Mutations in an antibody Fv against a Burkholderia DUF2384 domain-containing protein

Target, the DUF2384 domain-containing protein from Burkholderia: MPIVSAQHFAAALHIDMQTLARLAHVHRNTISRLPGAESVQKYLRDALRVIRAATDISGDIRSTLFWYRNDPLPTFGYKTAEELISEGRTEDLLRYC

Starting Fv, numbered sequentially along each chain: VH: EVKLVESEGGLVQPGSSMKFSCTASGFTFILSLMAWVRQVPGKGLEWVANIEGLKGKTDYLDSLKSRFIISRDNAKNILYLQMSSLKSEDTATYYCARLTPPYTLTYWGQGTTLTVSS VL: DIVMTQSQKFMSTSVGDRVSVTCKASQNIGNKLAWYQQKPGQSPKALIYSASTRLSGVPDRFTGSGSGTDFTLTINNVQSEDLAYFCQQFYESTFTFGGGTKLEIK

The predicted pose of the binder on its target:
Amino acid sequence: MPIVSAQHFAAALHIDMQTLARLAHVHRNTISRLPGAESVQKYLRDALRVIRAATDISGDIRSTLFWYRNDPLPTFGYKTAEELISEGRTEDLLRYC
Amino acid sequence: EVKLVESEGGLVQPGSSMKFSCTASGFTFILSLMAWVRQVPGKGLEWVANIEGLKGKTDYLDSLKSRFIISRDNAKNILYLQMSSLKSEDTATYYCARLTPPYTLTYWGQGTTLTVSS
Amino acid sequence: DIVMTQSQKFMSTSVGDRVSVTCKASQNIGNKLAWYQQKPGQSPKALIYSASTRLSGVPDRFTGSGSGTDFTLTINNVQSEDLAYFCQQFYESTFTFGGGTKLEIK
Repeated sequence: MPIVSAQHFAAALHIDMQTLARLAHVHRNTISRLPGAESVQKYLRDALRVIRAATDISGDIRSTLFWYRNDPLPTFGYKTAEELISEGRTEDLLRYC
Repeated sequence: EVKLVESEGGLVQPGSSMKFSCTASGFTFILSLMAWVRQVPGKGLEWVANIEGLKGKTDYLDSLKSRFIISRDNAKNILYLQMSSLKSEDTATYYCARLTPPYTLTYWGQGTTLTVSS
Repeated sequence: DIVMTQSQKFMSTSVGDRVSVTCKASQNIGNKLAWYQQKPGQSPKALIYSASTRLSGVPDRFTGSGSGTDFTLTINNVQSEDLAYFCQQFYESTFTFGGGTKLEIK
């Protein structure tokens, strides 16, 4: 599978690498030294799948990126999409979209 | 620029029904958590209800859930509040608002006044 | 239910003063606290979220502090348009507001 750039992902979401590491449950050194690590890549792919699904609905990638990080979802106890993916609930969120 | 514009308020008698609308622009309404908040003249703010963007899950102030219905039209970017069996204590200014993270009402309409009086 | 108490409904102050508005939660809410300003005849305006983070465009004379149950909004250099301040919590799917504190400028 193609390697997703952690740096490009972080830049698009305006987050630093320490935040990305926390969300993916890895040490930040893992991202810099092993960007193709499966734990990092699984998180990035899961996030991109949800962002794509929501963008298909919204028609606007910028609004979707804001929503992904920021909008609490009452269906999921007011957690954000970002939090839900970090918790391993990507499939629940995809069905929600 | 985010804009939230409530419909005109009114004077109604106790027991009547009233429906407010709020027209939204400048953001992706279908994704957004929207709320109604009210304020009795000279007093504090009270959360009334909110409604989720995609699935439309609603939550209400418990004391109002039997009489108030929040709804939305995502095609028209309109938020609604249907109020029935109105009482004098429902007299207030009602605000349409967008809830943004973290858990804060950062965008508010201008407010619309309901007066429930004989 | 979580009750938010603003114990002073009115506070007298003067232009240029430093004022502290307090808010107490009936249980630990972490940092899930926002502050709003409301001028007469206007809708509320959010100032602070997560207890201490200013929203974009809010002057740095507004400072939020505290966590758990005790929260403070500090207003430096009070100005004539600073009138009413409300705290608001969100915890476990509920929103509640404090009763508000109105500054009386003398």

All structures and effects on binding described here were computational predictions, not measurements.

The first variant carried heavy-chain L33S, in CDR-H1, where the leucine packed against target P72, P74 and Y78. Predicted affinity decreased sharply, and the starting design remained the incumbent. The variant could not be placed on the target with confidence. Serine was probably too small and polar to cover the nonpolar surface formed by these proline and tyrosine rings.

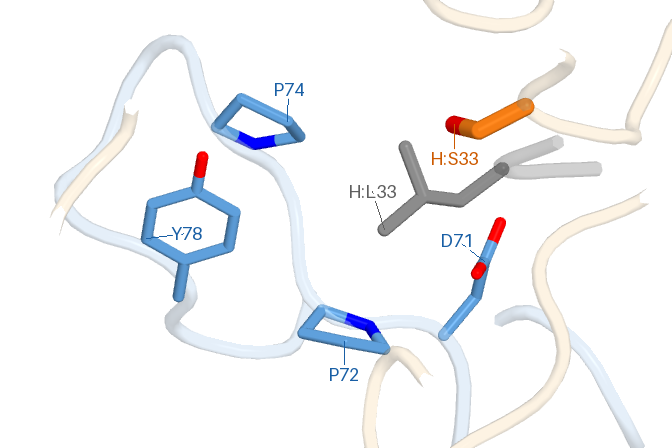
Heavy-chain L33S, with the old side chain in gray, the new one in orange, and target D71, P72, P74 and Y78 in blue. Dashes in these pictures mark polar contacts in a single prediction; the text follows the consensus of the predictions, so the two can differ.

Heavy-chain P101S replaced a CDR-H3 proline that lay against target N70 and D71. This variant was predicted to bind more tightly and became the incumbent. S101 formed a backbone-to-backbone hydrogen bond with N70 and packed on N70 and P72. Elsewhere, heavy-chain L33 gained a backbone hydrogen bond to target D71, and heavy-chain R98 reached target F66. Proline has no backbone NH and restricts loop shape, so replacing it may have let the loop pair with the target backbone.

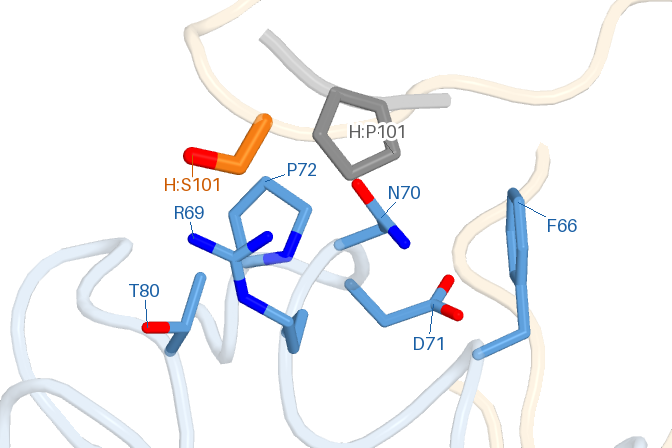
Heavy-chain P101S beside target F66, N70, D71 and P72.

Heavy-chain T28N altered a CDR-H1 threonine that touched target S58 and hydrogen-bonded to target S63. Predicted binding was essentially unchanged, and the mutation was not kept. The asparagine packed on both serines and bonded to the S58 backbone instead. Heavy-chain I30 lost contact with target I57, and the backbone bond from heavy-chain L33 to target D71 disappeared. One small polar residue seemed about as suitable as the other here.

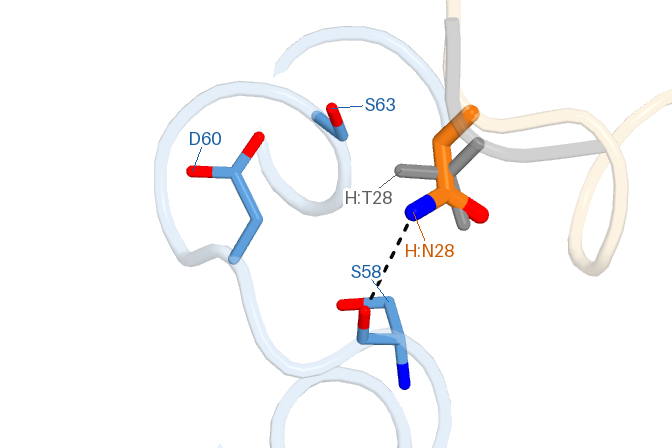
Heavy-chain T28N near target S58, D60 and S63.

Heavy-chain L33R + light-chain F90Y changed two residues that contacted target Y78, the leucine from CDR-H1 and the phenylalanine from CDR-L3. The leucine also covered target P72 and P74 and made a backbone bond to D71. The pair underperformed badly in silico and was dropped. No reliable bound structure emerged. A long, charged arginine was a plausible mismatch for the proline rings, but this variant could not separate the effects of the two mutations.

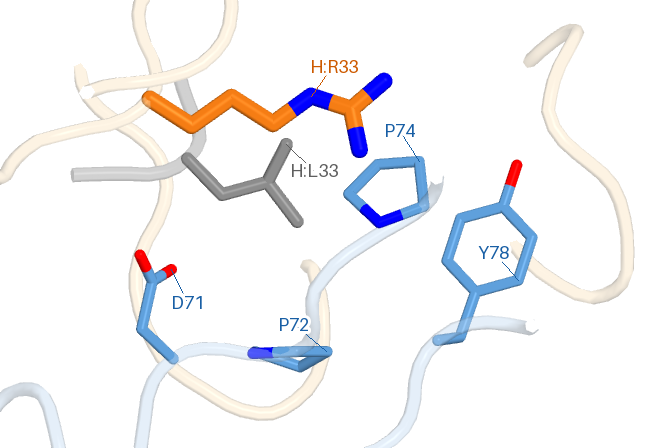
Heavy-chain L33R with target D71, P72, P74 and Y78.

Heavy-chain S32A + L33E combined a change at the same leucine with one at the neighboring serine, which only grazed target D71. The combination was predicted to destabilize the complex severely, so the incumbent stood. A32 remained marginal, while E33 kept the backbone bond to D71 and the contact with P74 but lost P72 and Y78. Heavy-chain S101 also lost P72, and heavy-chain L99 picked up Y78. A carboxylate on nonpolar rings, close to the acidic D71, was the likelier problem, although the alanine was not tested alone.

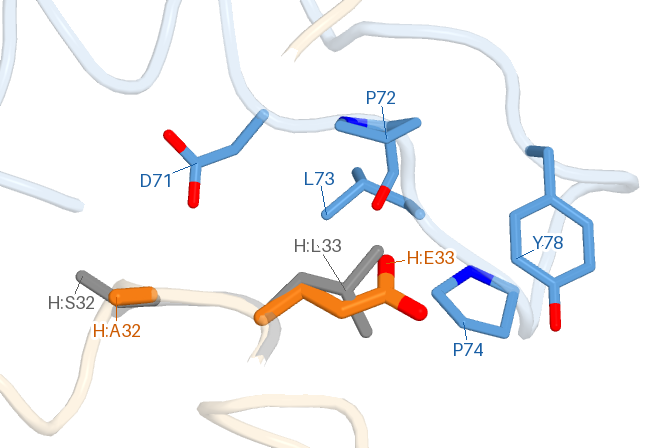
Heavy-chain S32A + L33E alongside target D71, P72, P74 and Y78.

Heavy-chain L33M put another hydrophobic residue in place of the leucine lying across target P72, P74 and Y78. Predicted binding was much weaker, and the leucine stayed. Methionine still reached P74 and Y78, but it lost P72 and the backbone bond to D71, and heavy-chain S101 came away from P72 as well. Hydrophobicity alone was evidently insufficient. Together with the earlier variants, this suggested that the site needed the compact, branched shape of leucine.

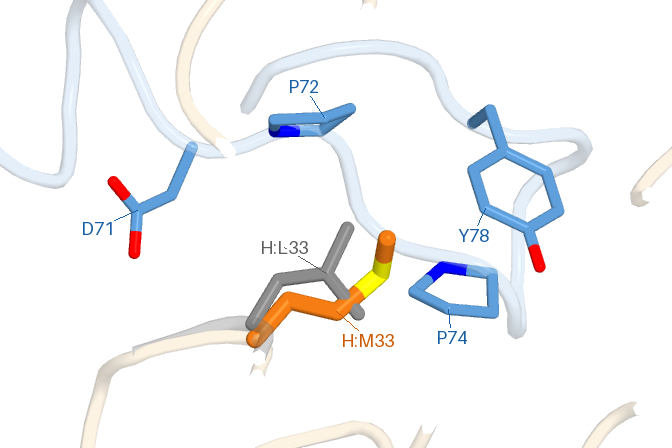
Heavy-chain L33M facing target D71, P72, P74 and Y78.

Heavy-chain L31T shortened a CDR-H1 side chain that rested on target S58 and W67. Predicted affinity decreased, and the mutation was discarded. Threonine retained W67 but no longer reached S58. Heavy-chain L33 also lost its backbone bond to target D71, and heavy-chain E52 its packing on target T75. The smaller, more polar residue probably filled the space beside the tryptophan less well.

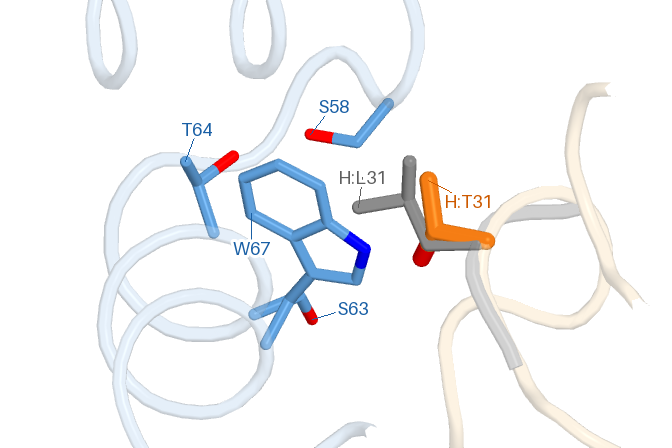
Heavy-chain L31T with target S58, S63, T64 and W67.

Heavy-chain E52Q + T100G involved two loops. In CDR-H2, E52 packed against target P74, T75 and Y96 and hydrogen-bonded to both the backbone and side chain of T75. In CDR-H3, T100 touched target F66 and N70. The variant was predicted to bind far more weakly and was not carried forward. Its position on the target was too uncertain to assign contacts. Glutamine swaps an acceptor oxygen for a donor group and may have upset the bonds to T75, while glycine removes a side chain and can loosen a loop. Either or both could have been responsible.

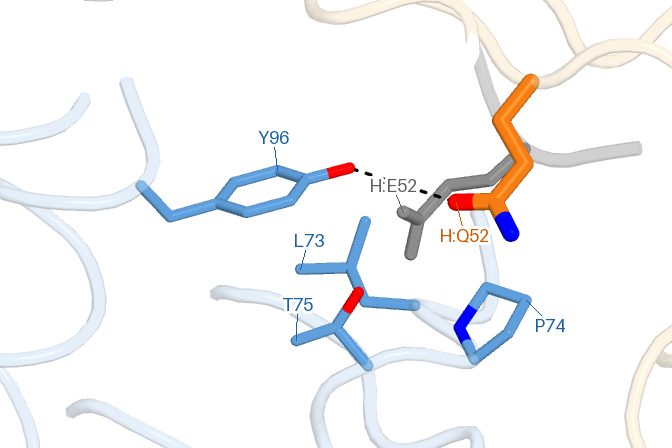
Heavy-chain E52Q near target L73, P74, T75 and Y96.

Heavy-chain S32M lengthened the CDR-H1 residue that had only brushed target D71. It outperformed the incumbent in silico and replaced it. The methionine packed against target F66, W67 and D71, although a salt bridge between heavy-chain R98 and D71 was lost. A flexible nonpolar side chain suits aromatic rings, and covering surface that serine had left unused probably outweighed the loss of the charge pair.

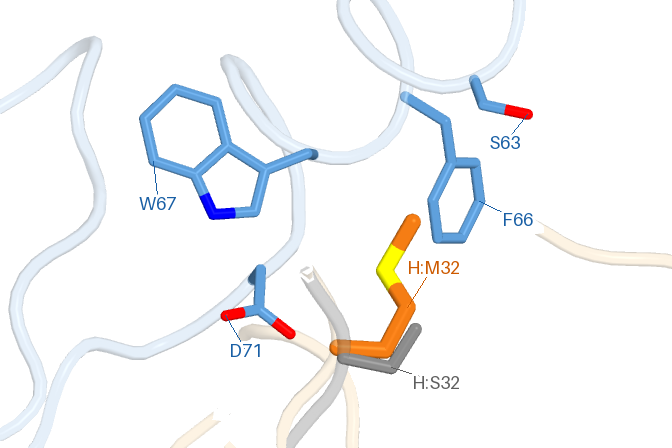
Heavy-chain S32M among target S63, F66, W67 and D71.

Heavy-chain T100I made the CDR-H3 residue resting on target F66 more hydrophobic. Predicted affinity held about level, so threonine was retained. Isoleucine kept F66 and added contact with target N70. Both side chains branch at the beta carbon and may have presented a similar surface to the ring, with little depending on the hydroxyl.

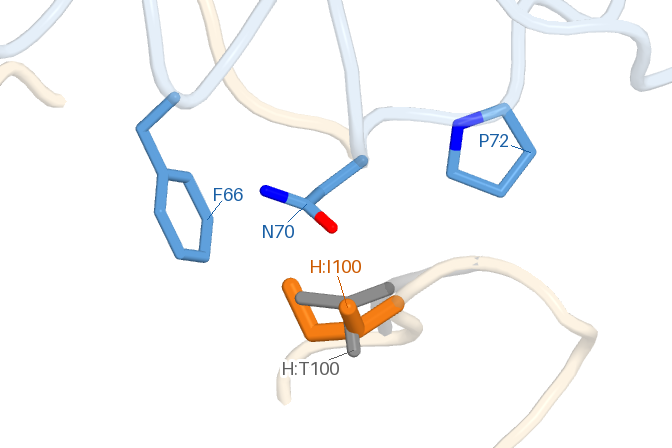
Heavy-chain T100I next to target F66, N70 and P72.

Light-chain F90Y, this time alone, added a hydroxyl to the phenylalanine that packed on target Y78. It was predicted to destabilize the complex greatly and was rejected. Y90 made no consistent contact with the target. Light-chain F95 met Y78 instead, while heavy-chain D59 lost its packing on Y78 and heavy-chain S101 lost target P72. The hydroxyl probably lacked room or a polar partner at the junction of the chains. This mutation could therefore have accounted for the earlier result with heavy-chain L33R, leaving the arginine's own effect unknown.

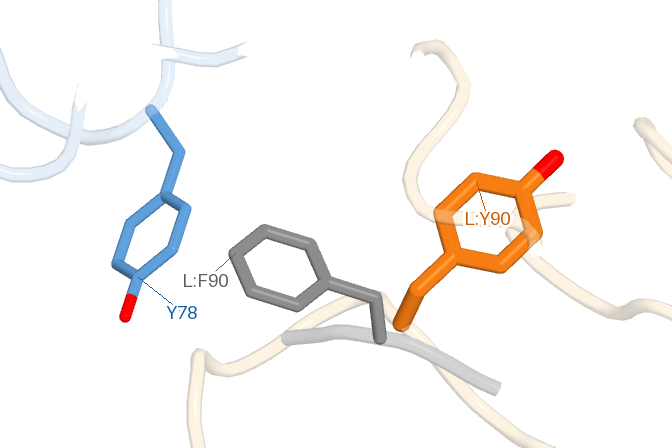
Light-chain F90Y and target Y78.

Heavy-chain L99M exchanged a CDR-H3 leucine that contacted target P72. The variant performed much like the incumbent in silico and was not adopted. Methionine made the same contact, suggesting that this side of the proline was less selective about shape than the site occupied by heavy-chain L33.

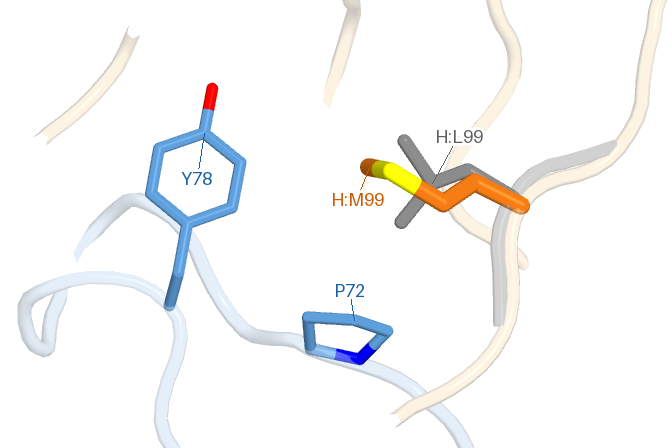
Heavy-chain L99M beside target P72 and Y78.

Heavy-chain T28A + light-chain F95L trimmed the threonine that touched target S58 and bonded to S63, along with a CDR-L3 phenylalanine that had no stable target contact. Predicted affinity increased, and both mutations passed into the new incumbent. A28 hydrogen-bonded to S63 through its backbone, and L95 stayed off the target. Heavy-chain L31 gained target T64, while heavy-chain M32 gained S63 and gave up F66 and D71. Heavy-chain R98 also lost F66. The smaller residue at 28 may have let CDR-H1 settle against the target helix, but an indirect light-chain effect was also possible, and neither mutation was tested alone.

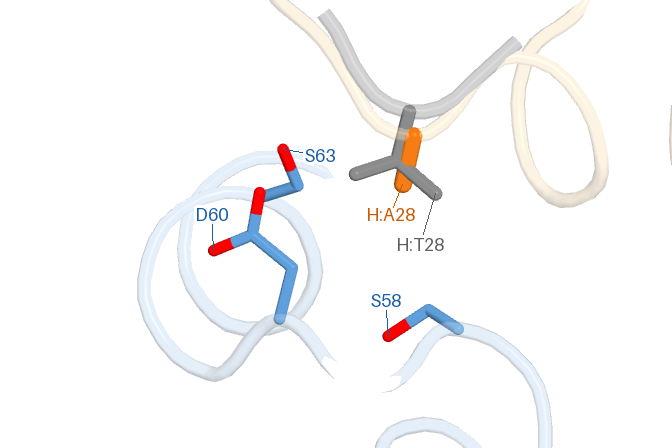
Heavy-chain T28A with target S58, D60 and S63.

Heavy-chain K57R swapped one basic residue for another in CDR-H2, where the lysine lay against target P74. Predicted binding was neither clearly stronger nor weaker, and lysine was kept. Arginine also packed on P74. The contact probably depended on the aliphatic stem that the two residues share.

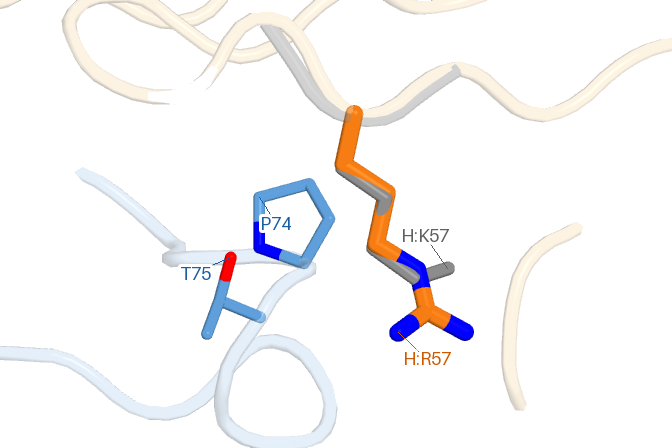
Heavy-chain K57R near target P74 and T75.

Heavy-chain L99D introduced a negative charge at a residue that by then only skimmed target D71, P72 and Y78. The variant was predicted to bind more weakly, leaving the incumbent in place. Aspartate made only faint contact with D71 and P72. Heavy-chain M32 regained target F66 and D71, and heavy-chain R98 regained F66, so the contacts did not explain the decline. Repulsion from D71 or partial burial of the charge might have, which would fit the tolerance of methionine here.

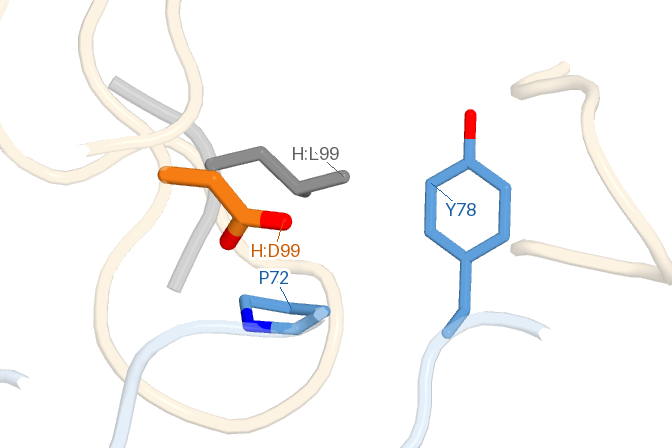
Heavy-chain L99D beside target P72 and Y78.

Heavy-chain E52Y placed an aromatic ring where the glutamate packed on target P74, T75 and Y96 and hydrogen-bonded to T75. Predicted affinity decreased steeply, and the incumbent was unchanged. The variant yielded no dependable binding arrangement. Tyrosine was probably too bulky and unable to reproduce the carboxylate's bonds. As a single mutation, it supported the view that E52 itself mattered, which the earlier glutamine variant had only suggested.

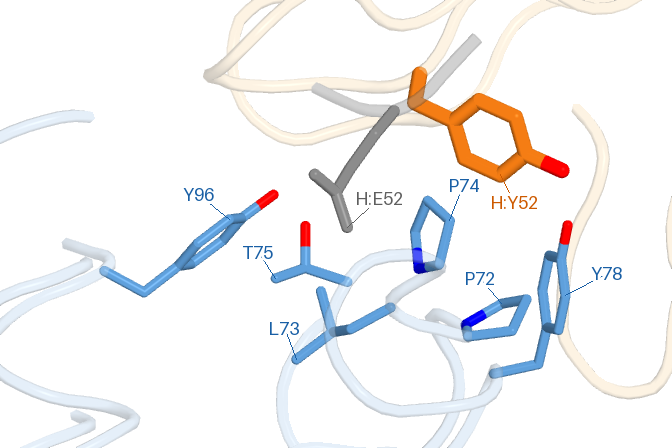
Heavy-chain E52Y with target P72, P74, T75, Y78 and Y96.

The best design carried heavy-chain T28A + S32M + P101S and light-chain F95L. It was predicted to bind far more tightly than the starting Fv, with a confidently modelled interface.

Final Fv: VH: EVKLVESEGGLVQPGSSMKFSCTASGFAFILMLMAWVRQVPGKGLEWVANIEGLKGKTDYLDSLKSRFIISRDNAKNILYLQMSSLKSEDTATYYCARLTSPYTLTYWGQGTTLTVSS VL: DIVMTQSQKFMSTSVGDRVSVTCKASQNIGNKLAWYQQKPGQSPKALIYSASTRLSGVPDRFTGSGSGTDFTLTINNVQSEDLAYFCQQFYESTLTFGGGTKLEIK

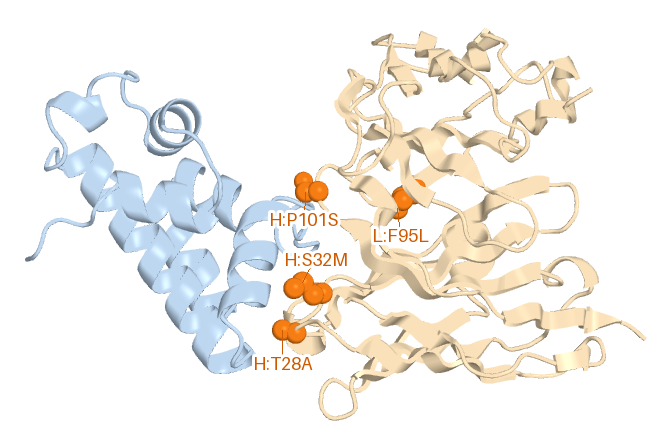
The whole final complex, with the target in pale blue, the Fv in pale orange and the side chains that differ from the start as orange spheres.

Overall, the predictions favored a close fit to the target loop running from D71 to Y78. They called for leucine at heavy-chain 33 over P72, P74 and Y78, glutamate at heavy-chain 52 to accept hydrogen bonds from T75, and phenylalanine at light-chain 90 against Y78. Heavy-chain N50, D59 and Y103 also hydrogen-bonded to Y78, and heavy-chain I30, L54 and K55 covered the area around target I57 and Y96, but these were never varied.

On the helical surface around target S63 and W67, the predictions favored sizeable nonpolar side chains, leucine at heavy-chain 31 and methionine at 32. At heavy-chain 101 they preferred serine, whose backbone paired with target N70, over proline. Alanine at heavy-chain 28 and leucine at light-chain 95 were supported only as a pair. Conservative swaps at heavy-chain 28, 57, 99 and 100 made little predicted difference. The changes to avoid were replacing heavy-chain L33, even with methionine, losing the carboxylate at heavy-chain 52, shrinking heavy-chain 31 to a polar residue, adding a hydroxyl at light-chain 90, and placing acidic side chains near target D71 and P72.